# Shaping an antibody interface against a ribonuclease P protein

The target was the ribonuclease P protein component of a Marinimicrobia bacterium: MKASKSLYFRDLSFKYSKSSRPEMGLIVSKKYGNAVQRNLFKRRCRSIFKSIIVDRAIGCALVVRPKKRGVTYISIKESFNSIYDKLSN

The starting binder was an antibody Fv, with heavy and light variable domains: VH: QVQLQQSGAEVKKPGSSVKVSCKASGGTSDFYSISWVRQAPGQGLEWMGGIILIDGETNYAQKFQGRVTITADESTSTAYMELSSLRSEDTAVYYCAQGSLFHWALDYWGKGTLVTVSS VL: SYVLTQPPSASGTPGQRVAISCSGSNSNSDPSPVHWYQQLPGAAPKLLIYSYTKRASGVPDRFSGSNSGTSASLAISRLQSEDEADYYCAAWDDSDLVHVFGGGTKVTVL

Structure prediction before any mutation:
Amino acid sequence: MKASKSLYFRDLSFKYSKSSRPEMGLIVSKKYGNAVQRNLFKRRCRSIFKSIIVDRAIGCALVVRPKKRGVTYISIKESFNSIYDKLSN
Amino acid sequence: QVQLQQSGAEVKKPGSSVKVSCKASGGTSDFYSISWVRQAPGQGLEWMGGIILIDGETNYAQKFQGRVTITADESTSTAYMELSSLRSEDTAVYYCAQGSLFHWALDYWGKGTLVTVSS
Amino acid sequence: SYVLTQPPSASGTPGQRVAISCSGSNSNSDPSPVHWYQQLPGAAPKLLIYSYTKRASGVPDRFSGSNSGTSASLAISRLQSEDEADYYCAAWDDSDLVHVFGGGTKVTVL
């Protein structure tokens, strides 16, 4: 029985499940950038995850992947706002 | 409470292949990887590669690229490692280990599978 | 490529404190925090410490981890005979998308 659920947005995909505390895993294969580009994406995701999910005490475990190269900060933030709305309702 | 059950010991000839299985049970989460780590007699731990169970993405250490294939069957929670073109220096204990996708440590380990390569 | 370096051996008498260092070789790598594994003679490795400092479930509090930047240390206080084992540090190297193990430290209890 599969415990996780999937949500897909234009630039990101999420797999998520219930959790007593917020956790995030980031999976960025080499096809989505060189090491510098992948690290920038990860740092942005961690910052946005903290502000949108952790600081609002949402109990979830997320696994996040980009769907393309060059995902912008704004696109990441919009995607996390969307998953917040899904999880908080 | 997570248990990793590996297939039994194997004796192989040089030039052949071996396929070792690793079945995970007792867990409550899909968010894990299965890594394969080997240890030759008297030597340290050597990571060979791993697979993310939920989507099948693999990563391999460069030393093994082209000789190792890691696969998984999510429906049975089983991962497989196949090593081809065996040589005597491939004689080792092969461990599978379950890692967290959140902190990337290897939380749970199988008991190991001895593979002996001799002519 | 990223390399983790540990001393090959360390020793102490029962009741003493033993510390094991682990340092990375490449300042341009993007490694995860360091994890520590114990391997008792004849056994599979077991996770002791993850993310530099966090004790795995069931691990006695006489095992502790610390870091200074990306250099890590494992300390065993009140050393006991059952602590005689090999100890490995490890980290995920996000640049090459691989796990890296240190060479291991054999701890001997005298």
């Amino acid at each position: 029985m599969k415990a996780s659920k999937s949500l897909y947005f234009r630039d990101l995909s999420f797999k998520y499940s219930k959790s007593s505390r917020p956790e995030m895993g980031l999976i960025v294969s080499k096809k989505y950038g060189n090491a510098v580009q992948r690290n920038l994406f990860k740092r942005r995701c961690r910052s946005i995850f903290k502000s949108i999910i952790v600081d609002r005490a949402i109990g979830c475990a997320l696994v996040v992947r980009p769907k393309k190269r060059g995902v912008t900060y704004i696109s990441i933030k919009e995607s996390f706002n969307s998953i917040y709305d899904k999880l908080s309702n | 409470q997570v248990q990793l059950q590996q297939s039994g010991a194997e004796v192989k000839k040089p030039g052949s292949s071996v396929k070792v299985s690793c079945k995970a049970s007792g867990g409550t989460s899909d968010f894990y990887s299965i890594s394969w780590v080997r240890q030759a007699p008297g030597q340290g731990l050597e990571w060979m590669g791993g697979i993310i169970l939920i989507d099948g993405e693999t990563n391999y250490a460069q030393k093994f690229q082209g000789r190792v294939t890691i696969t998984a069957d999510e429906s049975t929670s089983t991962a497989y490692m196949e090593l081809s073109s065996l040589r005597s220096e491939d004689t080792a204990v092969y461990y599978c280990a379950q890692g967290s996708l959140f902190h990337w440590a290897l939380d749970y380990w199988g008991k190991g599978t001895l593979v002996t390569v001799s002519s | 490529s990223y390399v983790l370096t540990q001393p090959p051996s360390a020793s102490g008498t029962p009741g003493q404190r033993v510390a094991i260092s682990c340092s990375g070789s490449n300042s341009n790598s993007d490694p995860s925090p360091v994890h520590w594994y114990q391997q008792l003679p004849g056994a599979a490795p077991k996770l002791l410490i993850y993310s530099y400092t966090k004790r795995a479930s069931g691990v006695p509090d006489r095992f502790s981890g610390s870091n200074s930047g990306t250099s890590a240390s494992l300390a065993i206080s009140r050393l006991q005979s059952e602590d005689e084992a090999d100890y490995y540090c490890a980290a995920w190297d996000d640049s090459d998308l691989v796990h890296v193990f240190g060479g291991g430290t054999k701890v001997t209890v005298l």

Residues are numbered sequentially along each chain, and those not marked heavy or light belong to the target. The site spanned strands (K15–S17, E23–I27, A61–V63, R65), helical residues (K30, A35, V36, R38, N39, K42) and nearby loops. At the start, the heavy chain covered the strands and the light chain met the helical side. All structures and binding effects were computed, and none was measured.

## The heavy loops and light CDR3

In round 1, heavy L101→W + heavy F102→Y gave a far poorer predicted binder than the starting design. In CDR3, heavy F102 had lain against E23, M24, G25, A61 and V63, while heavy L101 only grazed the strands. The variant could not be placed reliably, so crowding by the larger side chains was only a possible explanation.

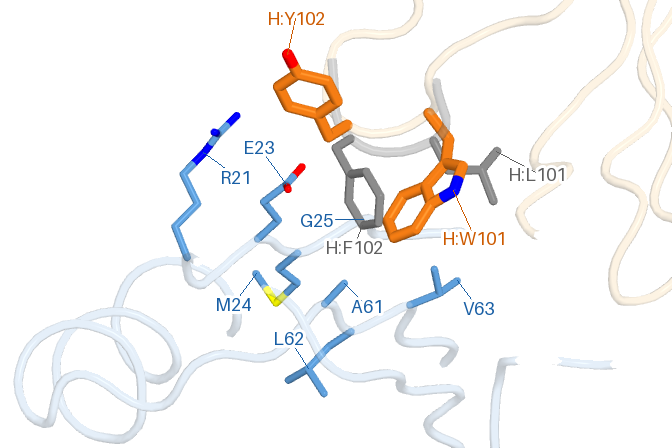
Heavy L101→W and F102→Y are laid onto the earlier pose near E23, G25 and V63, with old side chains gray, new ones orange and target residues blue. The close-ups each come from a single predicted structure, whose polar contacts are dashed; a bond that most other predictions lack is treated as absent in the text.

Round 2, heavy T28→F + heavy E57→S + light S95→A, was far inferior by the score. Heavy S57 hydrogen-bonded to R65, heavy position 28 stayed out of contact, and light position 95 exchanged a backbone hydrogen bond to R38 for packing on K30. The binder shifted, and heavy F31 left S4, K15 and Y16, a loss that may have outweighed the new contacts.

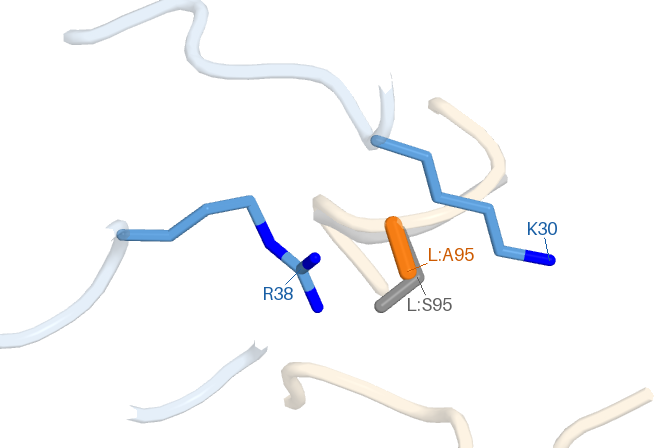
Light S95→A is shown near K30 and R38, with the old binder laid onto the new pose.

With heavy F102→L + light S95→W in round 3, the modelled interface deteriorated. The tryptophan kept the backbone bond to R38 and reached A35, but the leucine lost E23 and G25. A flat ring probably covers the exposed backbone at a glycine better than a branched side chain does.

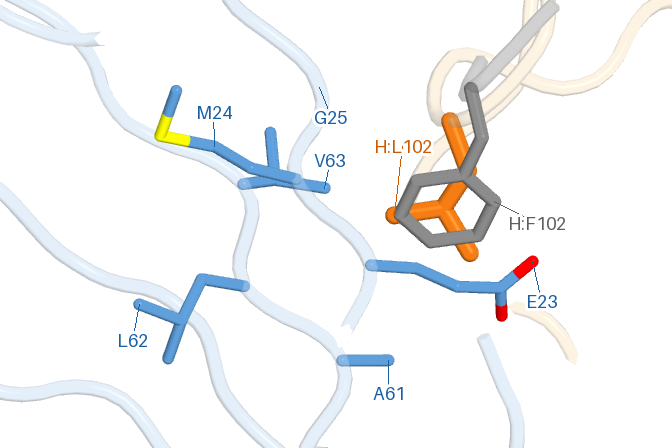
Heavy F102→L is shown against E23, M24, G25, A61 and V63.

Round 4 introduced heavy I54→F + light V34→I and left predicted binding about unchanged. Either residue at heavy position 54, in CDR2, packed on K15, and neither at light position 34 made steady contact. The starting design remained the running best.

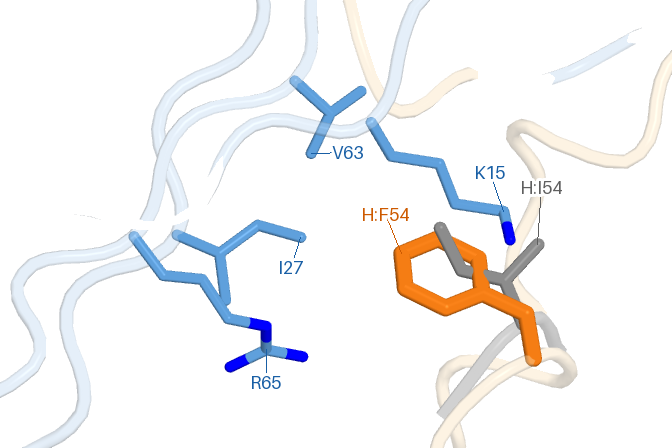
Heavy I54→F is shown with K15, I27, V63 and R65.

## The two CDR1 loops and the strand surface

In round 5, heavy F31→G + light D30→Y was predicted to boost binding and became the running best. Glycine gave up the ring's packing on S4, K15, Y16, A61 and V63. However, the tyrosine reached A35 as well as N39, heavy L101 and W104 settled on I27, and heavy I54 met R65. These gains apparently outweighed the loss, although neither substitution was tested alone.

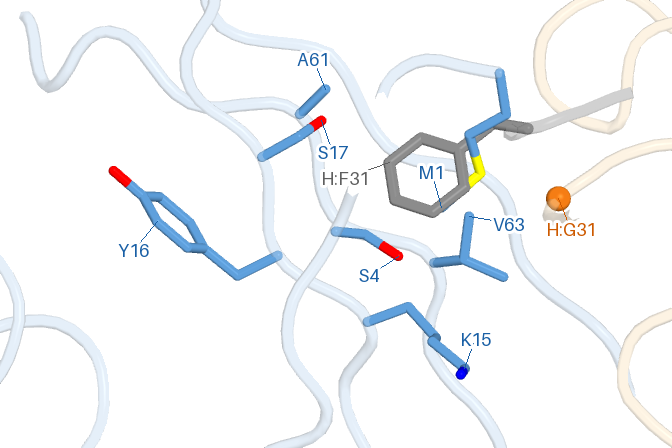
Heavy F31→G is shown near S4, K15, Y16, A61 and V63.

Round 6, heavy T28→F + heavy G31→F + light S95→A, produced a better predicted binder, and all three substitutions were carried forward. Where glycine had only brushed M1, the restored ring packed on S4, K15, Y16, S17 and V63, the likeliest source of the gain. Heavy F28 made no steady contact. Light A95 kept the bond to R38, which used the main chain and needed no serine hydroxyl.

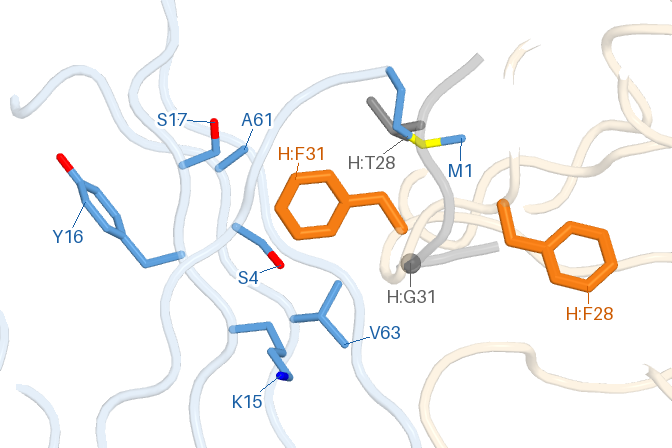
Heavy G31→F and T28→F are shown near M1, S4, K15, Y16, S17 and V63.

Heavy S33→D + light N28→D + light Y30→D, in round 7, was inferior to the running best by the score. The first two positions had no steady contact before or after. Light position 30 traded packing on A35 and N39 for a salt bridge to K42. An exposed ion pair competes with water and may have been worth less than the ring's packing.

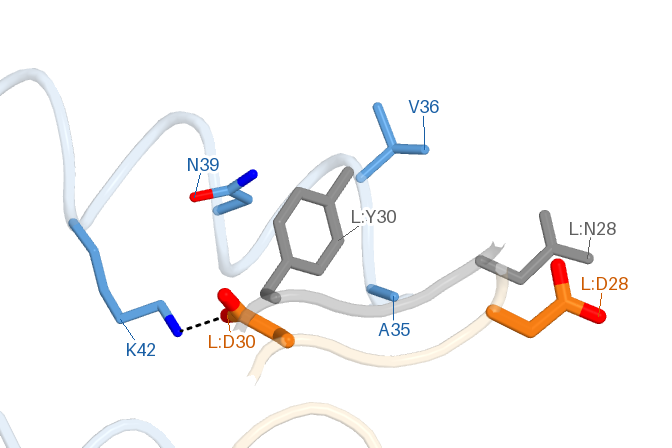
Light Y30→D and N28→D are shown beside A35, V36, N39 and K42.

In round 8, heavy G26→S + heavy F102→L was predicted to diminish binding. Heavy position 26 remained out of contact, while the leucine lost G25 and V63. Heavy L101 also left V63, and heavy D30 lost its hydrogen bond to S4. As in round 3, thinner coverage of the strands was a plausible cause.

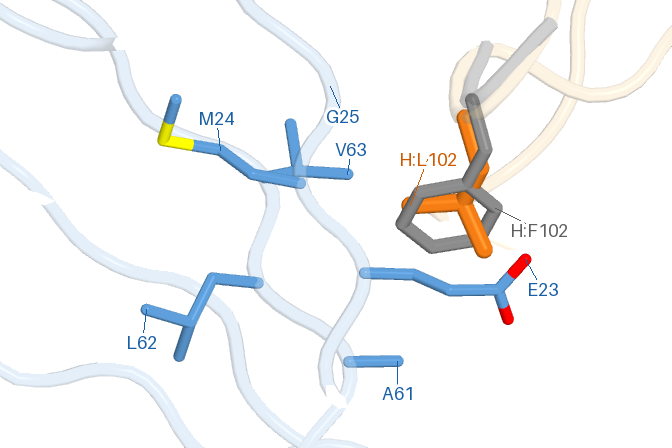
Heavy F102→L is shown over E23, M24, G25, A61 and V63.

Round 9 combined heavy S100→N + light N28→D + light Y30→D, and the modelled interface deteriorated sharply. Light position 30 again exchanged A35 and N39 for the K42 salt bridge. The other two positions made no steady contact, so the contacts did not explain why the drop exceeded that of round 7.

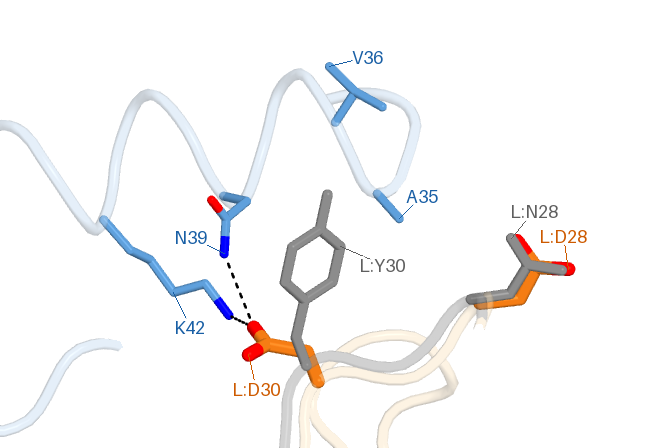
Light Y30→D and N28→D are shown with A35, V36, N39 and K42.

Heavy G26→Y + heavy F31→D + heavy I52→S made a much poorer predicted binder in round 10. The tyrosine found no partner, the aspartate only grazed M1 in place of the ring's broad packing, and the serine lost I27. The salt bridge from heavy D55 to R65 also disappeared. New hydrogen bonds from heavy T58 and N59 to K30 apparently could not compensate.

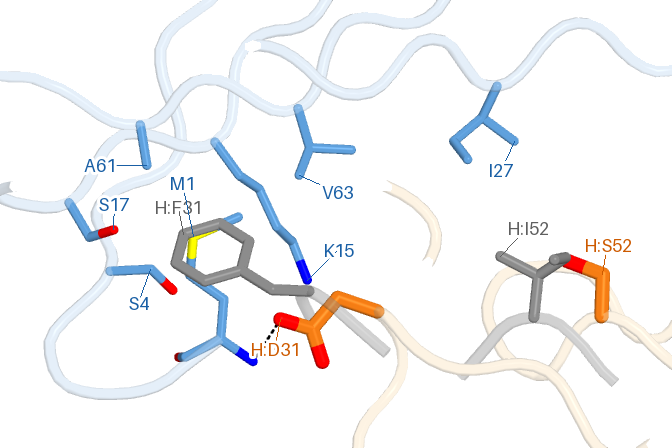
Heavy F31→D and I52→S are shown near S4, K15, S17, I27 and V63.

Round 11, heavy G26→M + heavy F102→L + light Y30→L, was predicted to diminish binding greatly. The methionine merely brushed M1. Heavy L102 retained only M24 and A61, and light L30 lost its hold on A35 and N39. Hydrophobicity alone seemed insufficient to replace the shape and reach of these rings.

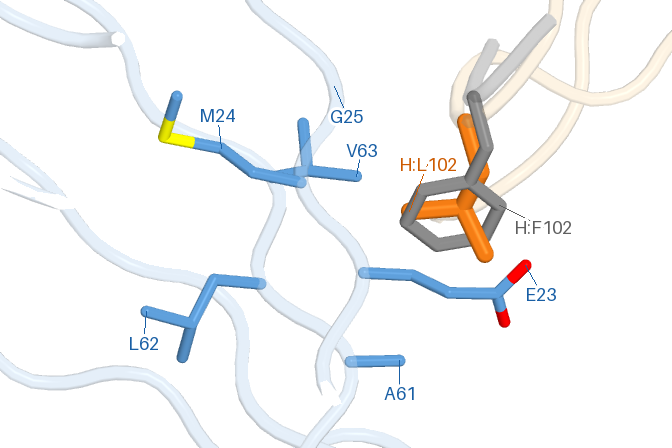
Heavy F102→L is shown facing E23, M24, G25, A61 and V63.

In round 12, light N28→D + light Y30→D was far inferior by the score. Light D28 grazed R38, and light D30 paired with K42 instead of packing on A35 and N39. The binder shifted, gaining polar contacts from light CDR3 to V28 and K30, while heavy I54, L101 and F102 lost R65, I27 and G25, respectively. The pair was thus unfavorable even without a heavy substitution.

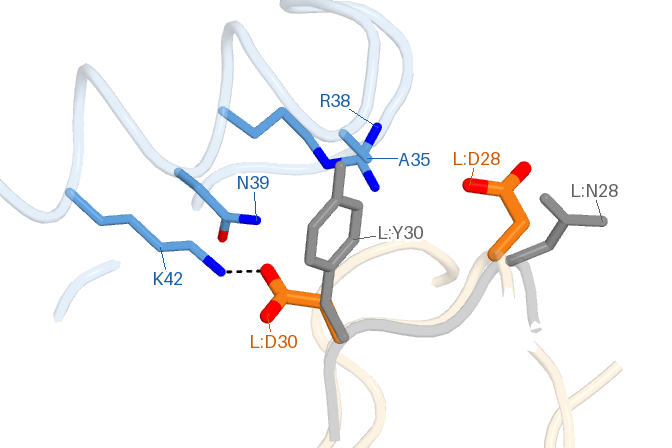
Light Y30→D and N28→D are shown near A35, R38, N39 and K42, with the old binder laid onto the new pose.

## Around I27 and the basic residues

With heavy I52→F + light V34→I in round 13, the modelled interface improved, and this variant became the running best. Heavy F52 packed on I27 as isoleucine had, and heavy F31 gained A61. Light I34 made no steady contact and had brought no evident gain in round 4. Fuller coverage of I27 by the ring was therefore a reasonable, though unproven, explanation.

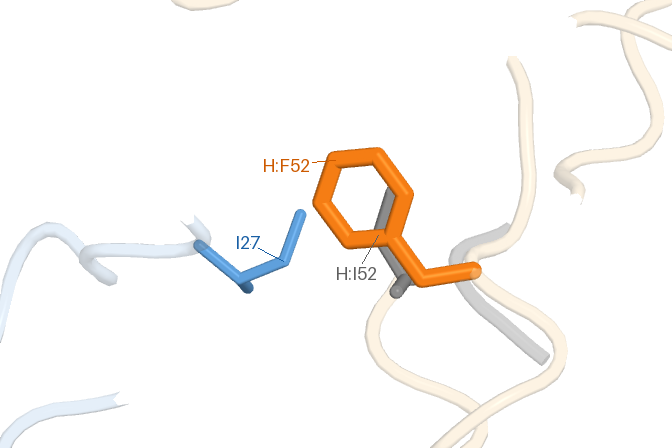
Heavy I52→F is shown against I27.

Round 14, heavy L101→Q + light D94→E, yielded a far poorer predicted binder. The glutamine still touched I27, and the glutamate preserved the backbone bond to R38 and the salt bridge to K42. Elsewhere, heavy W104 left I27, heavy F31 left A61, and heavy D30 lost its bond to S4. A polar amide may have suited the hydrophobic cluster poorly, but the longer acid could also have contributed.

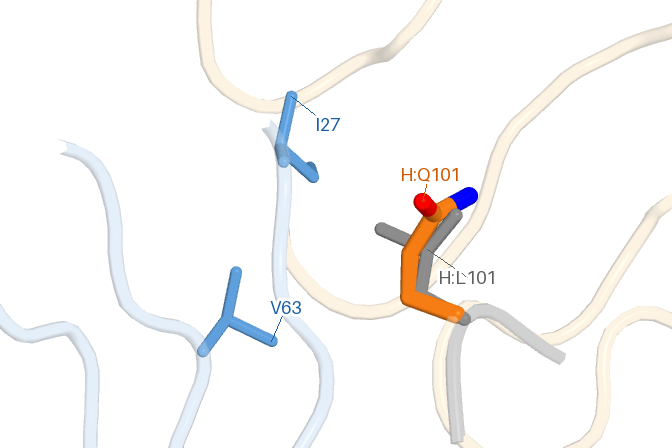
Heavy L101→Q is shown beside I27 and V63.

In round 15, heavy E57→S + light L97→D was predicted to diminish binding substantially. Heavy position 57 lost its packing on S29, and light position 97 abandoned K30 for a salt bridge to K42. Light D94 gained a salt bridge to R46, but heavy F31, heavy W104 and light Y30 lost A61, I27 and A35, respectively. Ion pairs again seemed a poor exchange for packing.

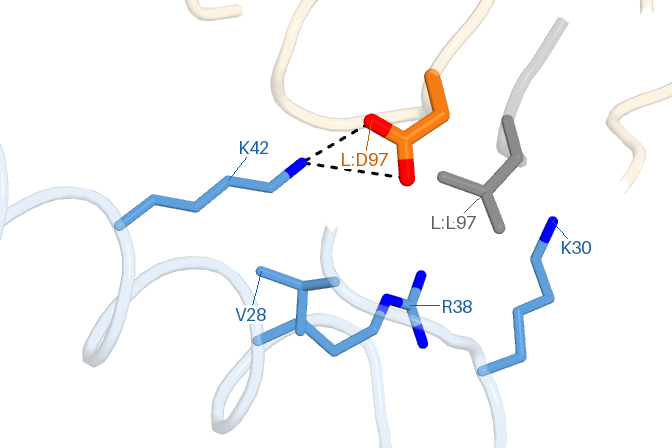
Light L97→D is shown with V28, K30, R38 and K42.

Under heavy F28→Y + heavy L101→Y + light Y30→L, in round 16, the modelled interface deteriorated severely. Heavy position 28 still only brushed M1, and heavy Y101 added V63 to its I27 contact. Light L30 lost A35, V36 and N39, and heavy E57 left S29. Removing the light chain's ring probably mattered, although a cost from heavy Y101 could not be excluded.

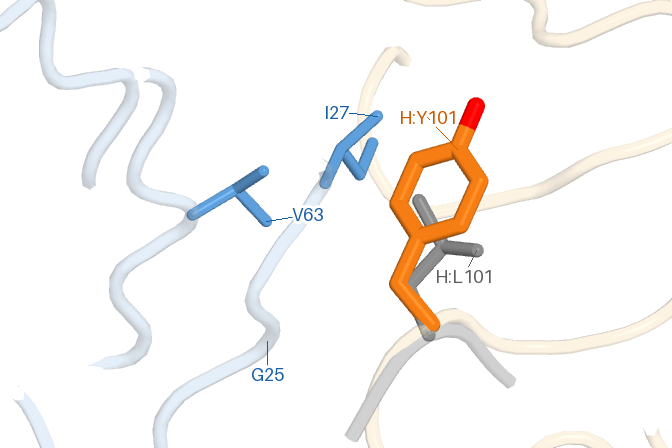
Heavy L101→Y is shown near G25, I27 and V63.

## The whole interface

The best design came from round 13 and carried heavy T28→F + heavy I52→F + light D30→Y + light V34→I + light S95→A. It was a far better predicted binder than the starting design, and its interface was modelled with confidence.

Its sequence was: VH: QVQLQQSGAEVKKPGSSVKVSCKASGGFSDFYSISWVRQAPGQGLEWMGGIFLIDGETNYAQKFQGRVTITADESTSTAYMELSSLRSEDTAVYYCAQGSLFHWALDYWGKGTLVTVSS VL: SYVLTQPPSASGTPGQRVAISCSGSNSNSYPSPIHWYQQLPGAAPKLLIYSYTKRASGVPDRFSGSNSGTSASLAISRLQSEDEADYYCAAWDDADLVHVFGGGTKVTVL

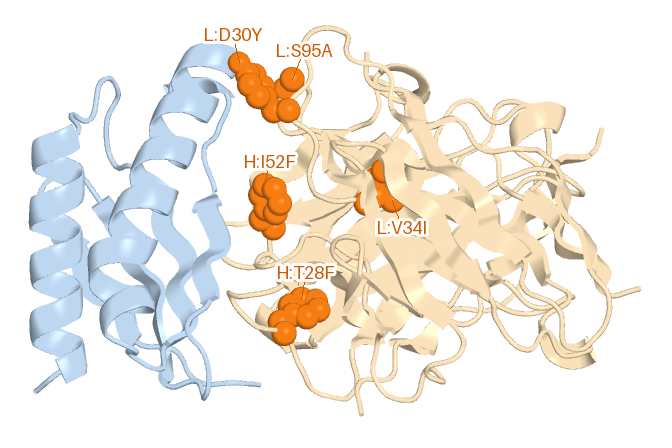
The final complex is shown with the target pale blue, the binder pale orange and side chains that differ from the start as orange spheres.

The predictions favored three aromatic anchors: heavy F31 across S4, K15–S17, A61 and V63; heavy F102 over E23–G25, A61 and V63; and light Y30 on A35, V36 and N39. They also favored a hydrophobic cluster of heavy F52, L101 and W104 around I27, flanked by heavy I54 on K15, V63 and R65, heavy E57 on S29 and light L97 on K30. Acids fitted where they accompanied this packing, pairing heavy D30 with K15, heavy D55 with R65 and light D94 with K42. A small residue sufficed at light position 95, whose backbone bonded to R38.

Although most substitutions were tested only in combination, the predictions argued against leucine at heavy position 102 or light position 30, polar or bulkier replacements for heavy L101, and serine at heavy position 57. Above all, despite the target's many basic residues, they disfavored giving up packing to gain a salt bridge.